# Fitting a nanobody to a Bacteroidota endonuclease

The surface this nanobody covers centres on a helix that displays an aspartate and a run of hydrophobic side chains, with strands and loops alongside. It belongs to an endonuclease from Bacteroidota, shown here as what may be a single domain.

Target sequence: MDIFVYILFSIKDDDRFEFGFASDLETRIKAHNQGLSPLTKNFRPWKLFATKKVETRSQAAIMVKDLRRMKSKDGMVIYMLQNDFVVSKE

Starting nanobody: EVQLVESGGGLVQPGGSLRLSCTASGMIEDMTFQGWYRQAPGNQRELAATINNRGKTYYADSVKGRFTISRDKNTVYLQMNSLKPEDTAVYYCHLLTIGRGGRYDEYWGQGTQVTVSS

Predicted starting complex, target first:
Amino acid sequence: MDIFVYILFSIKDDDRFEFGFASDLETRIKAHNQGLSPLTKNFRPWKLFATKKVETRSQAAIMVKDLRRMKSKDGMVIYMLQNDFVVSKE
Amino acid sequence: EVQLVESGGGLVQPGGSLRLSCTASGMIEDMTFQGWYRQAPGNQRELAATINNRGKTYYADSVKGRFTISRDKNTVYLQMNSLKPEDTAVYYCHLLTIGRGGRYDEYWGQGTQVTVSS
């Protein structure tokens, strides 16, 4: 089963990022952009910034926790570069 | 369009030194990270070192204390000291730019072989 850790950025506020994981990225991003999550609806639209494929939900949860602990955009970017995230083209 | 011009690399004995350089043509003033990934045969590519446009640096644990990354405007240098056979890899200059509205661009050099062998 493919599991993706994702990083989204808000087009409304480009210093705002969201982190999560899903097996169906397209559906998850659509849900955020349809306003189905109270934490993300006010900063729509969201765009995919980077992803990392992982083997287990436990690995994904650890990476999301690590990302949420970053206190700066610099720290987040360094984390994604360290962990071979794929930056989305577009 | 940004282009990366790499130089340096080559064959060196264990304990030796090399200096890599990478010049980015084009001006990008928002957030940038420029540095090197390296890839040994049969391995996944890994980030060896990077530096952002404010001087913040990152080093992989395997190179800390031996590699020093520095920046002079659009040119980034990687000083590699106390080289070991396990540093043998192709080193790819890498530039990530992050602009307004979440716009981002990623650029890669063609790669420079570094070989550490007696």

Numbering runs sequentially along each chain and follows no antibody scheme. All structures and binding effects here are computed predictions, not measurements.

At the start, the binder's F33 in CDR1 rests on the target helix at D74, V77, I78 and L81. From CDR2, N52 and R54 engage target D74, while CDR3 reaches target D14, F49, V87 and S88. In each round, a script makes substitutions in the running best, beginning with this design.

## 1. L96F, G101L and G102M

Problem: True or false: these CDR3 substitutions weaken predicted binding.

Solution: False. It becomes far stronger, and this is the new running best.

Binder L96 packed only on target V87, whereas F96 also reaches V77, M80 and L81. L101 keeps the glycine's backbone hydrogen bond to target D14 and adds packing on I11. Where G102 hardly made contact, M102 lies against target F9, F17, F49 and K73. Covering this hydrophobic surface probably outweighs small losses elsewhere, though no single substitution can claim the credit.

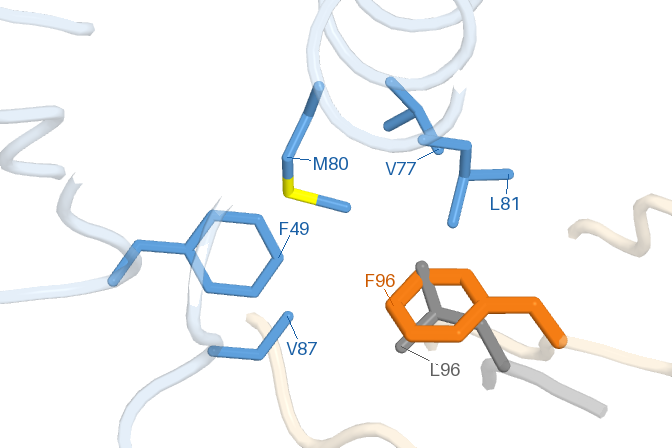
L96F near target F49, V77, M80, L81 and V87, with the old side chain gray, the new one orange and target residues blue. The close-ups each come from a single predicted structure, whose polar contacts are dashed; only those that persist from model to model count as bonds in the text.

## 2. Y58Q and I98V

Problem: Are these substitutions likely to reinforce the interaction?

Solution: No, it is likely left much as it is, and the running best stays.

In CDR2, Q58 keeps the tyrosine's packing on target I78 and Q82 and adds a hydrogen bond to Q82. In CDR3, the shorter V98 nearly loses target V77. The two effects may cancel, or both may be small.

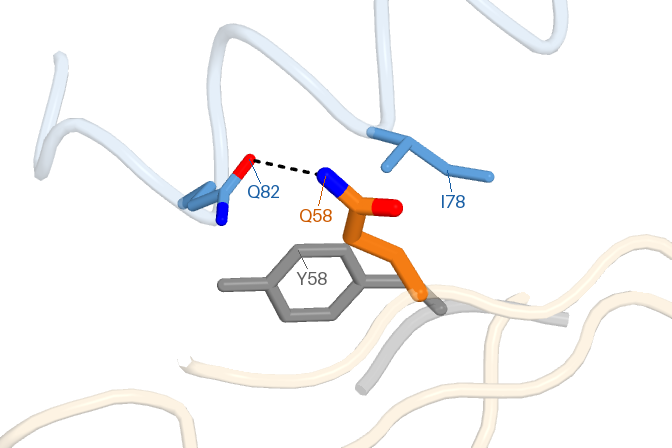
Y58Q beside target I78 and Q82.

## 3. Y58Q and Y104N

Problem: Could you say whether this pair is favourable for binding?

Solution: It is predicted to be very unfavourable and is dropped.

Binder Y58 packed on target I78 and Q82, and Y104 in CDR3 on target V87, but the variant has no reliable modelled placement. Since Y58Q was tolerated in round 2, suspicion falls on replacing the broad ring at 104 with a small polar amide.

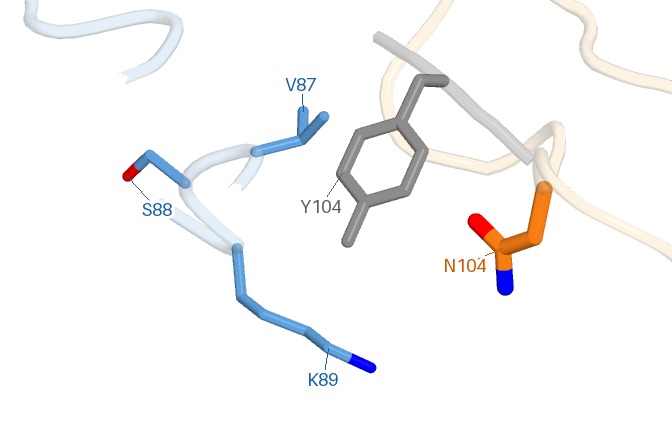
Y104N, with the variant laid onto the earlier design's pose, near target V87, S88 and K89.

## 4. Y58D, F96L and Y104K

Problem: Would these substitutions help or hurt?

Solution: They are predicted to hurt badly, so the running best stands.

Binder D58 keeps its packing and hydrogen-bonds to target Q82. K104 adds contacts with target F49 and S88. L96, however, holds only target L81, giving up V77, M80 and V87. That lost hydrophobic cover is a plausible cause.

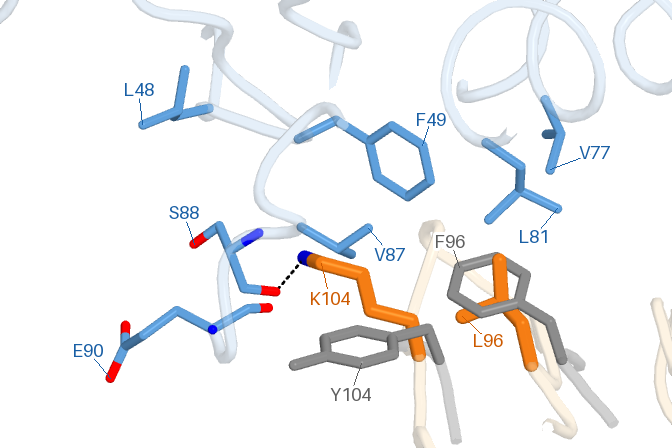
Y104K and F96L among target F49, V77, L81, V87 and S88.

## 5. G99N and L101F

Problem: Would this variant outcompete the running best?

Solution: No, it is predicted to lose by a wide margin.

Binder G99 only brushed target D14, and N99 makes no lasting contact. F101 loses the leucine's packing on target I11 and its backbone bond to D14, while binder R103 ends up near the like-charged target K47. A bulky ring, or the loss of a flexible glycine, may displace the loop.

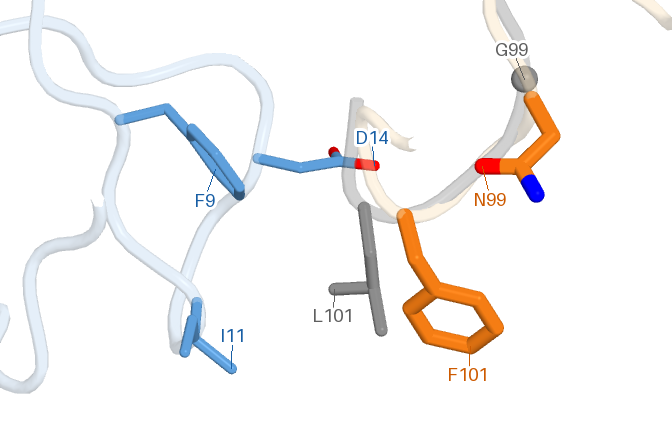
L101F and G99N near target F9, I11 and D14.

## 6. F96P and Y104Q

Problem: True or false: this pair makes a weaker binder.

Solution: True, it is predicted to be far weaker and is discarded.

The substitutions remove the rings that covered target V77, M80, L81 and V87, and no dependable pose emerges. Proline also restricts the backbone and cannot donate a hydrogen bond, which may disturb the base of CDR3.

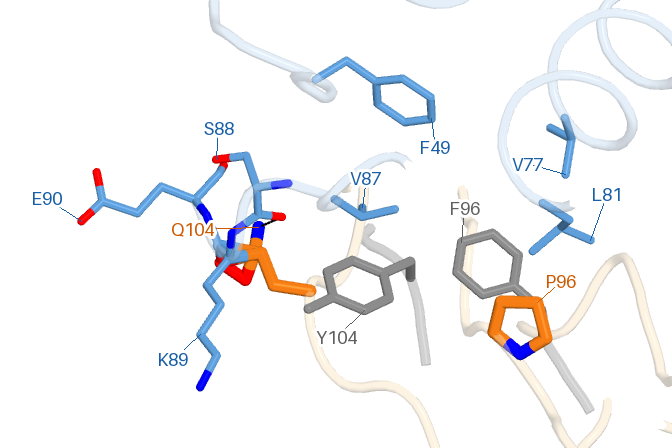
F96P and Y104Q with target F49, V77, L81 and V87.

## 7. F33L and N52Y

Problem: Is this pair likely to strengthen the interaction?

Solution: No, it is likely to undermine it severely, and the running best remains.

Binder F33 spanned target D74, V77, I78 and L81, but L33 reaches only I78. Y52 packs on target D74 without the asparagine's hydrogen bond, and the salt bridge from binder R54 disappears. The helix loses both hydrophobic cover and polar partners, and either could matter.

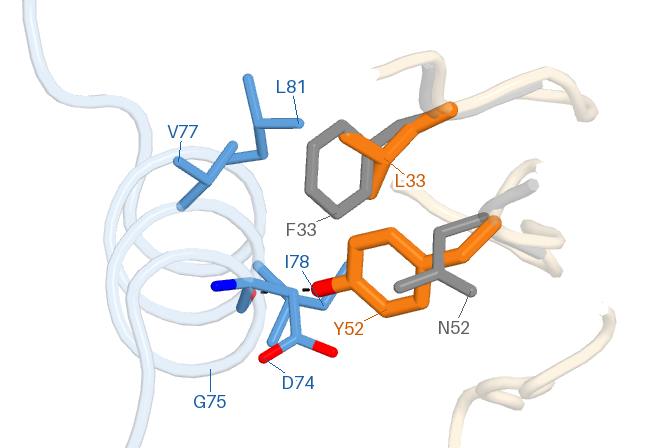
F33L and N52Y against target D74, V77, I78 and L81.

## 8. L101H and M102I

Problem: Are these favourable changes at the tip of CDR3?

Solution: No, the prediction is strongly unfavourable, and neither is kept.

Binder H101 loses target I11 and the backbone bond to D14. I102 packs on target F9 and D14 but lacks the methionine's reach to F17, F49 and K73. A long, flexible side chain may fit this aromatic patch better than a branched one.

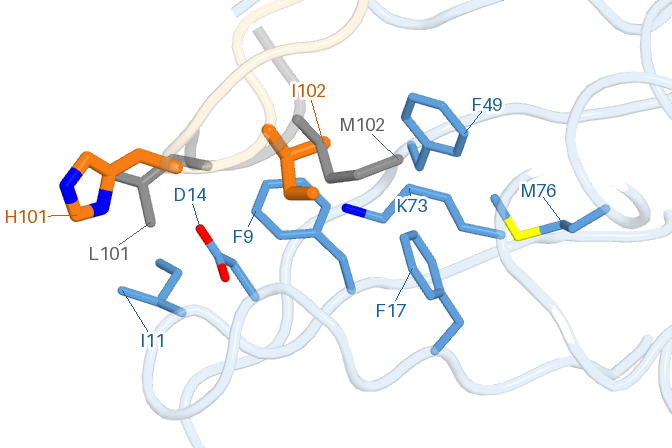
M102I and L101H near target F9, I11, D14, F17, F49 and K73.

## 9. M31I and Y104T

Problem: Would this pair help the interaction or hurt it?

Solution: It is expected to hurt greatly and is set aside.

In CDR1, M31 lay on target K73 and D74, while I31 has no stable contact. T104 keeps target V87 and adds F49, but binder F33, K56 and F96 each lose some hold on the helix. The loosening seems to extend beyond the substituted sites.

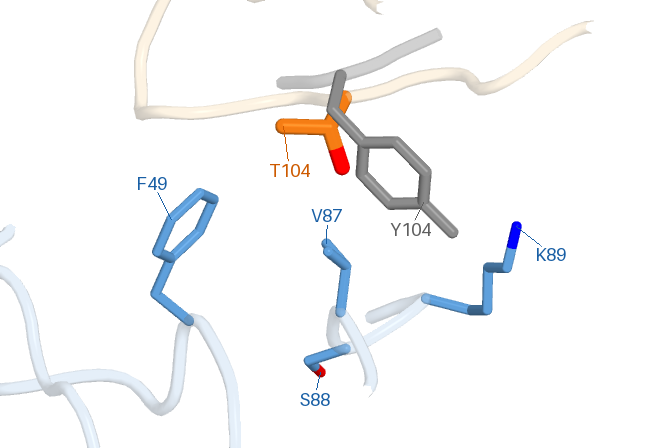
Y104T near target F49, V87, S88 and K89.

## 10. R54K and H94M

Problem: Would this variant beat the running best to the target?

Solution: Plausibly not. They are predicted to be evenly matched, so nothing is carried forward.

Binder K54 loses the arginine's salt bridge to target D74, and M94 in CDR3 gives up a faint touch on target L81. Binder F96 also sheds much of its packing, while Y104 gains target F49. The contacts do not explain why this costs so little.

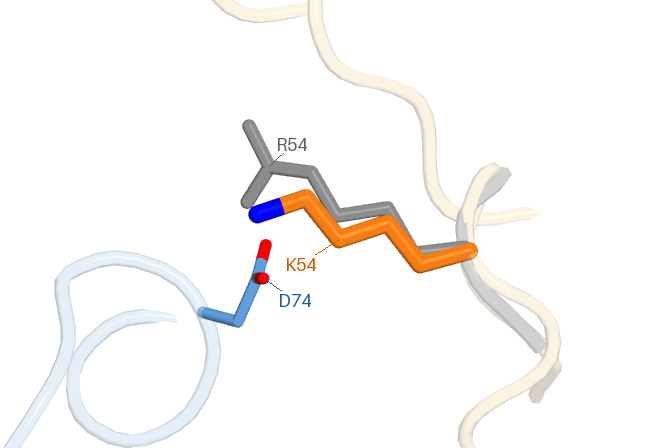
R54K beside target D74.

## 11. F96I and M102I

Problem: True or false: these isoleucines weaken binding.

Solution: True, predicted binding is weaker, and the running best holds.

Binder I96 retains only target L81, as leucine did in round 4. I102 loses target K73 but this time keeps F9, F17 and F49, so branching alone does not exclude it from that patch. The missing ring at 96 looks like the larger loss.

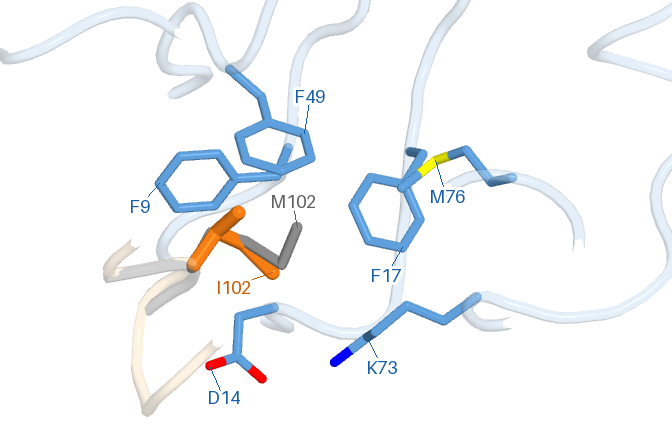
M102I near target F9, F17, F49 and K73.

## 12. E29Y and K56E

Problem: Is the interaction likely to be reinforced by this pair?

Solution: Yes, it is likely reinforced, and the variant becomes the running best.

Binder position 29 in CDR1 makes no lasting contact as either residue. In CDR2, K56 packed on target I78, whereas E56 sits near the like-charged target D74, normally a drawback. Binder Y58 regains its hydrogen bond to target Q82, but the contacts offer no clear explanation for the gain.

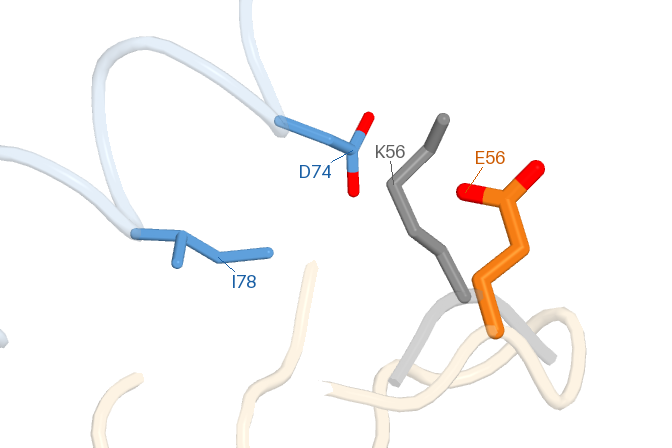
K56E near target D74 and I78.

## 13. R54K and L101I

Problem: Could these conservative substitutions be favourable?

Solution: They are predicted to be neutral and are not adopted.

Here binder K54 preserves the salt bridge to target D74. I101 loses packing on target I11 and D14 but keeps the backbone bond to D14. Phenylalanine and histidine both lost that bond, so it may matter more than the side chain's exact packing.

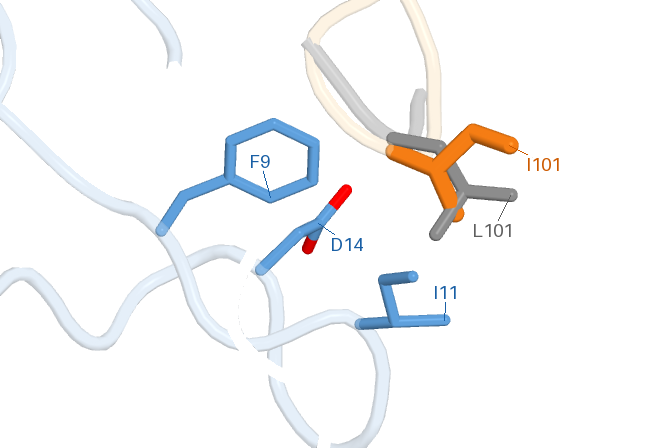
L101I near target F9, I11 and D14.

## 14. Y58M, L101H and Y104Q

Problem: Would these substitutions help or hurt binding?

Solution: They are predicted to hurt, leaving the running best in place.

Binder M58 keeps its packing but loses the hydrogen bond to target Q82, and H101 again lets go of target I11 and D14. Q104 gains hydrogen bonds to the target backbone at F49 and S88. These apparently cannot repay the losses, which include binder F96's packing on target F49 and L81.

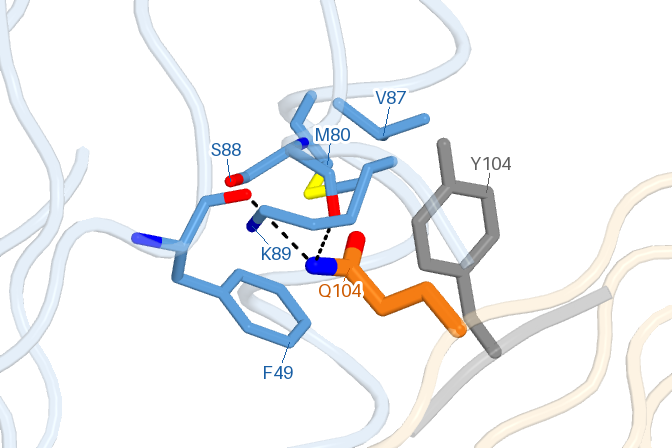
Y104Q near target F49, V87, S88 and K89.

## 15. I28K and N52S

Problem: Would this variant outcompete the running best?

Solution: Yes, it is predicted to, and it takes over as the running best.

Binder position 28 in CDR1 has no stable contact before or after. S52 keeps the hydrogen bond to target D74 with a smaller side chain. Binder T50 now packs on target I78, and E56 hydrogen-bonds to target S72, although Y58 loses its bond to target Q82. Serine may let CDR2 settle closer, but its effect is not isolated.

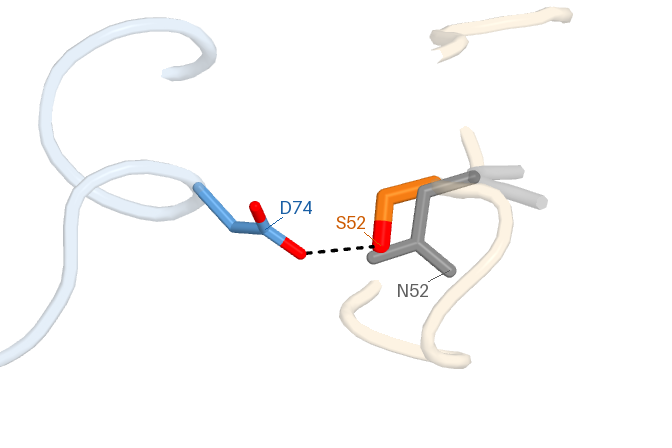
N52S beside target D74.

## 16. F96L and Y104D

Problem: True or false: this pair weakens the binder's hold.

Solution: True, the modelled hold is far weaker, and the pair is dropped.

Binder L96 again reaches only target L81, giving up F49, V77, M80 and V87. D104 loses the tyrosine's hydrogen bond to the target's V87 backbone and places a charge against that hydrophobic residue. Binder framework residue Y37 also loses its bond to the target's L81 backbone, suggesting a wider shift.

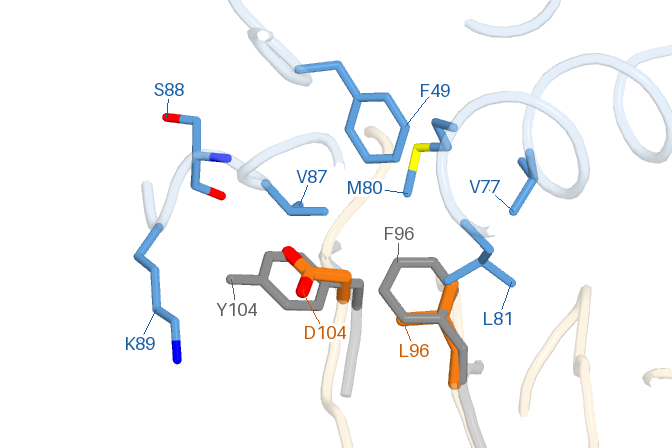
F96L and Y104D among target F49, V77, M80, L81 and V87.

## 17. E56R and Y104T

Problem: Are these substitutions likely to reinforce binding?

Solution: No, they are likely to undermine it, and neither is kept.

Binder R56 removes the charge repulsion with target D74, keeps the hydrogen bond to S72 and adds packing on G75. T104 gains target F49 but loses the bond to the V87 backbone, and binder Y37, F96 and L101 each lose a contact. Removing the tyrosine is the likelier cause, though the pair cannot be separated.

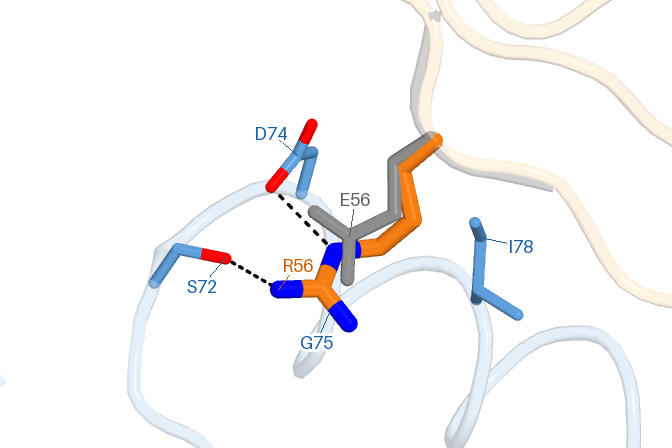
E56R near target S72, D74, G75 and I78.

## What this target wants

The best design overall comes from round 15 and carries I28K, E29Y, N52S, K56E, L96F, G101L and G102M. It is predicted to bind far better than the start, with a confidently modelled interface.

Final nanobody: EVQLVESGGGLVQPGGSLRLSCTASGMKYDMTFQGWYRQAPGNQRELAATISNRGETYYADSVKGRFTISRDKNTVYLQMNSLKPEDTAVYYCHLFTIGRLMRYDEYWGQGTQVTVSS

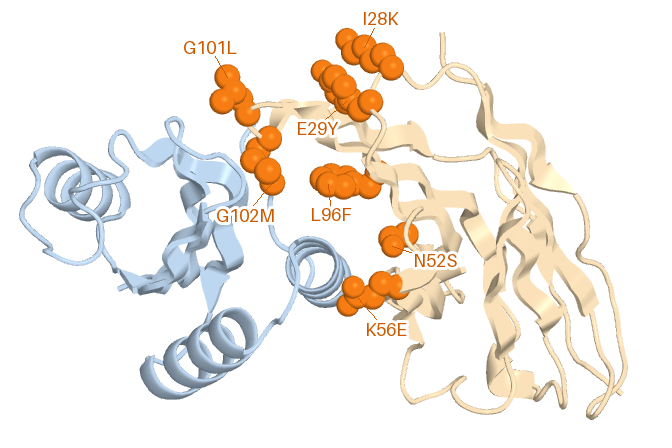
The whole final complex, with the target pale blue, the binder pale orange and side chains that differ from the start as orange spheres.

The predictions favour broad hydrophobic cover from CDR3. Binder position 96 suits phenylalanine, spanning target F49, V77, M80, L81 and V87. Position 102 suits methionine against target F9, F17, F49 and K73. Position 101 takes leucine or isoleucine, with its backbone bonded to target D14. Tyrosine is favoured at 104, beside target V87: every variant replacing it fares worse, though always alongside other substitutions.

Along the target helix, the predictions favour keeping the binder's M31 and F33, with a small hydrogen-bond donor at 52 and arginine or lysine at 54 facing target D74. Glutamate is accepted at binder position 56 despite the neighbouring negative charge.

They argue against smaller side chains at binder positions 33, 96 and 104, and against rings at 52 and 101. In these models, an extra hydrogen bond does not rescue a design that has given up its aromatic packing.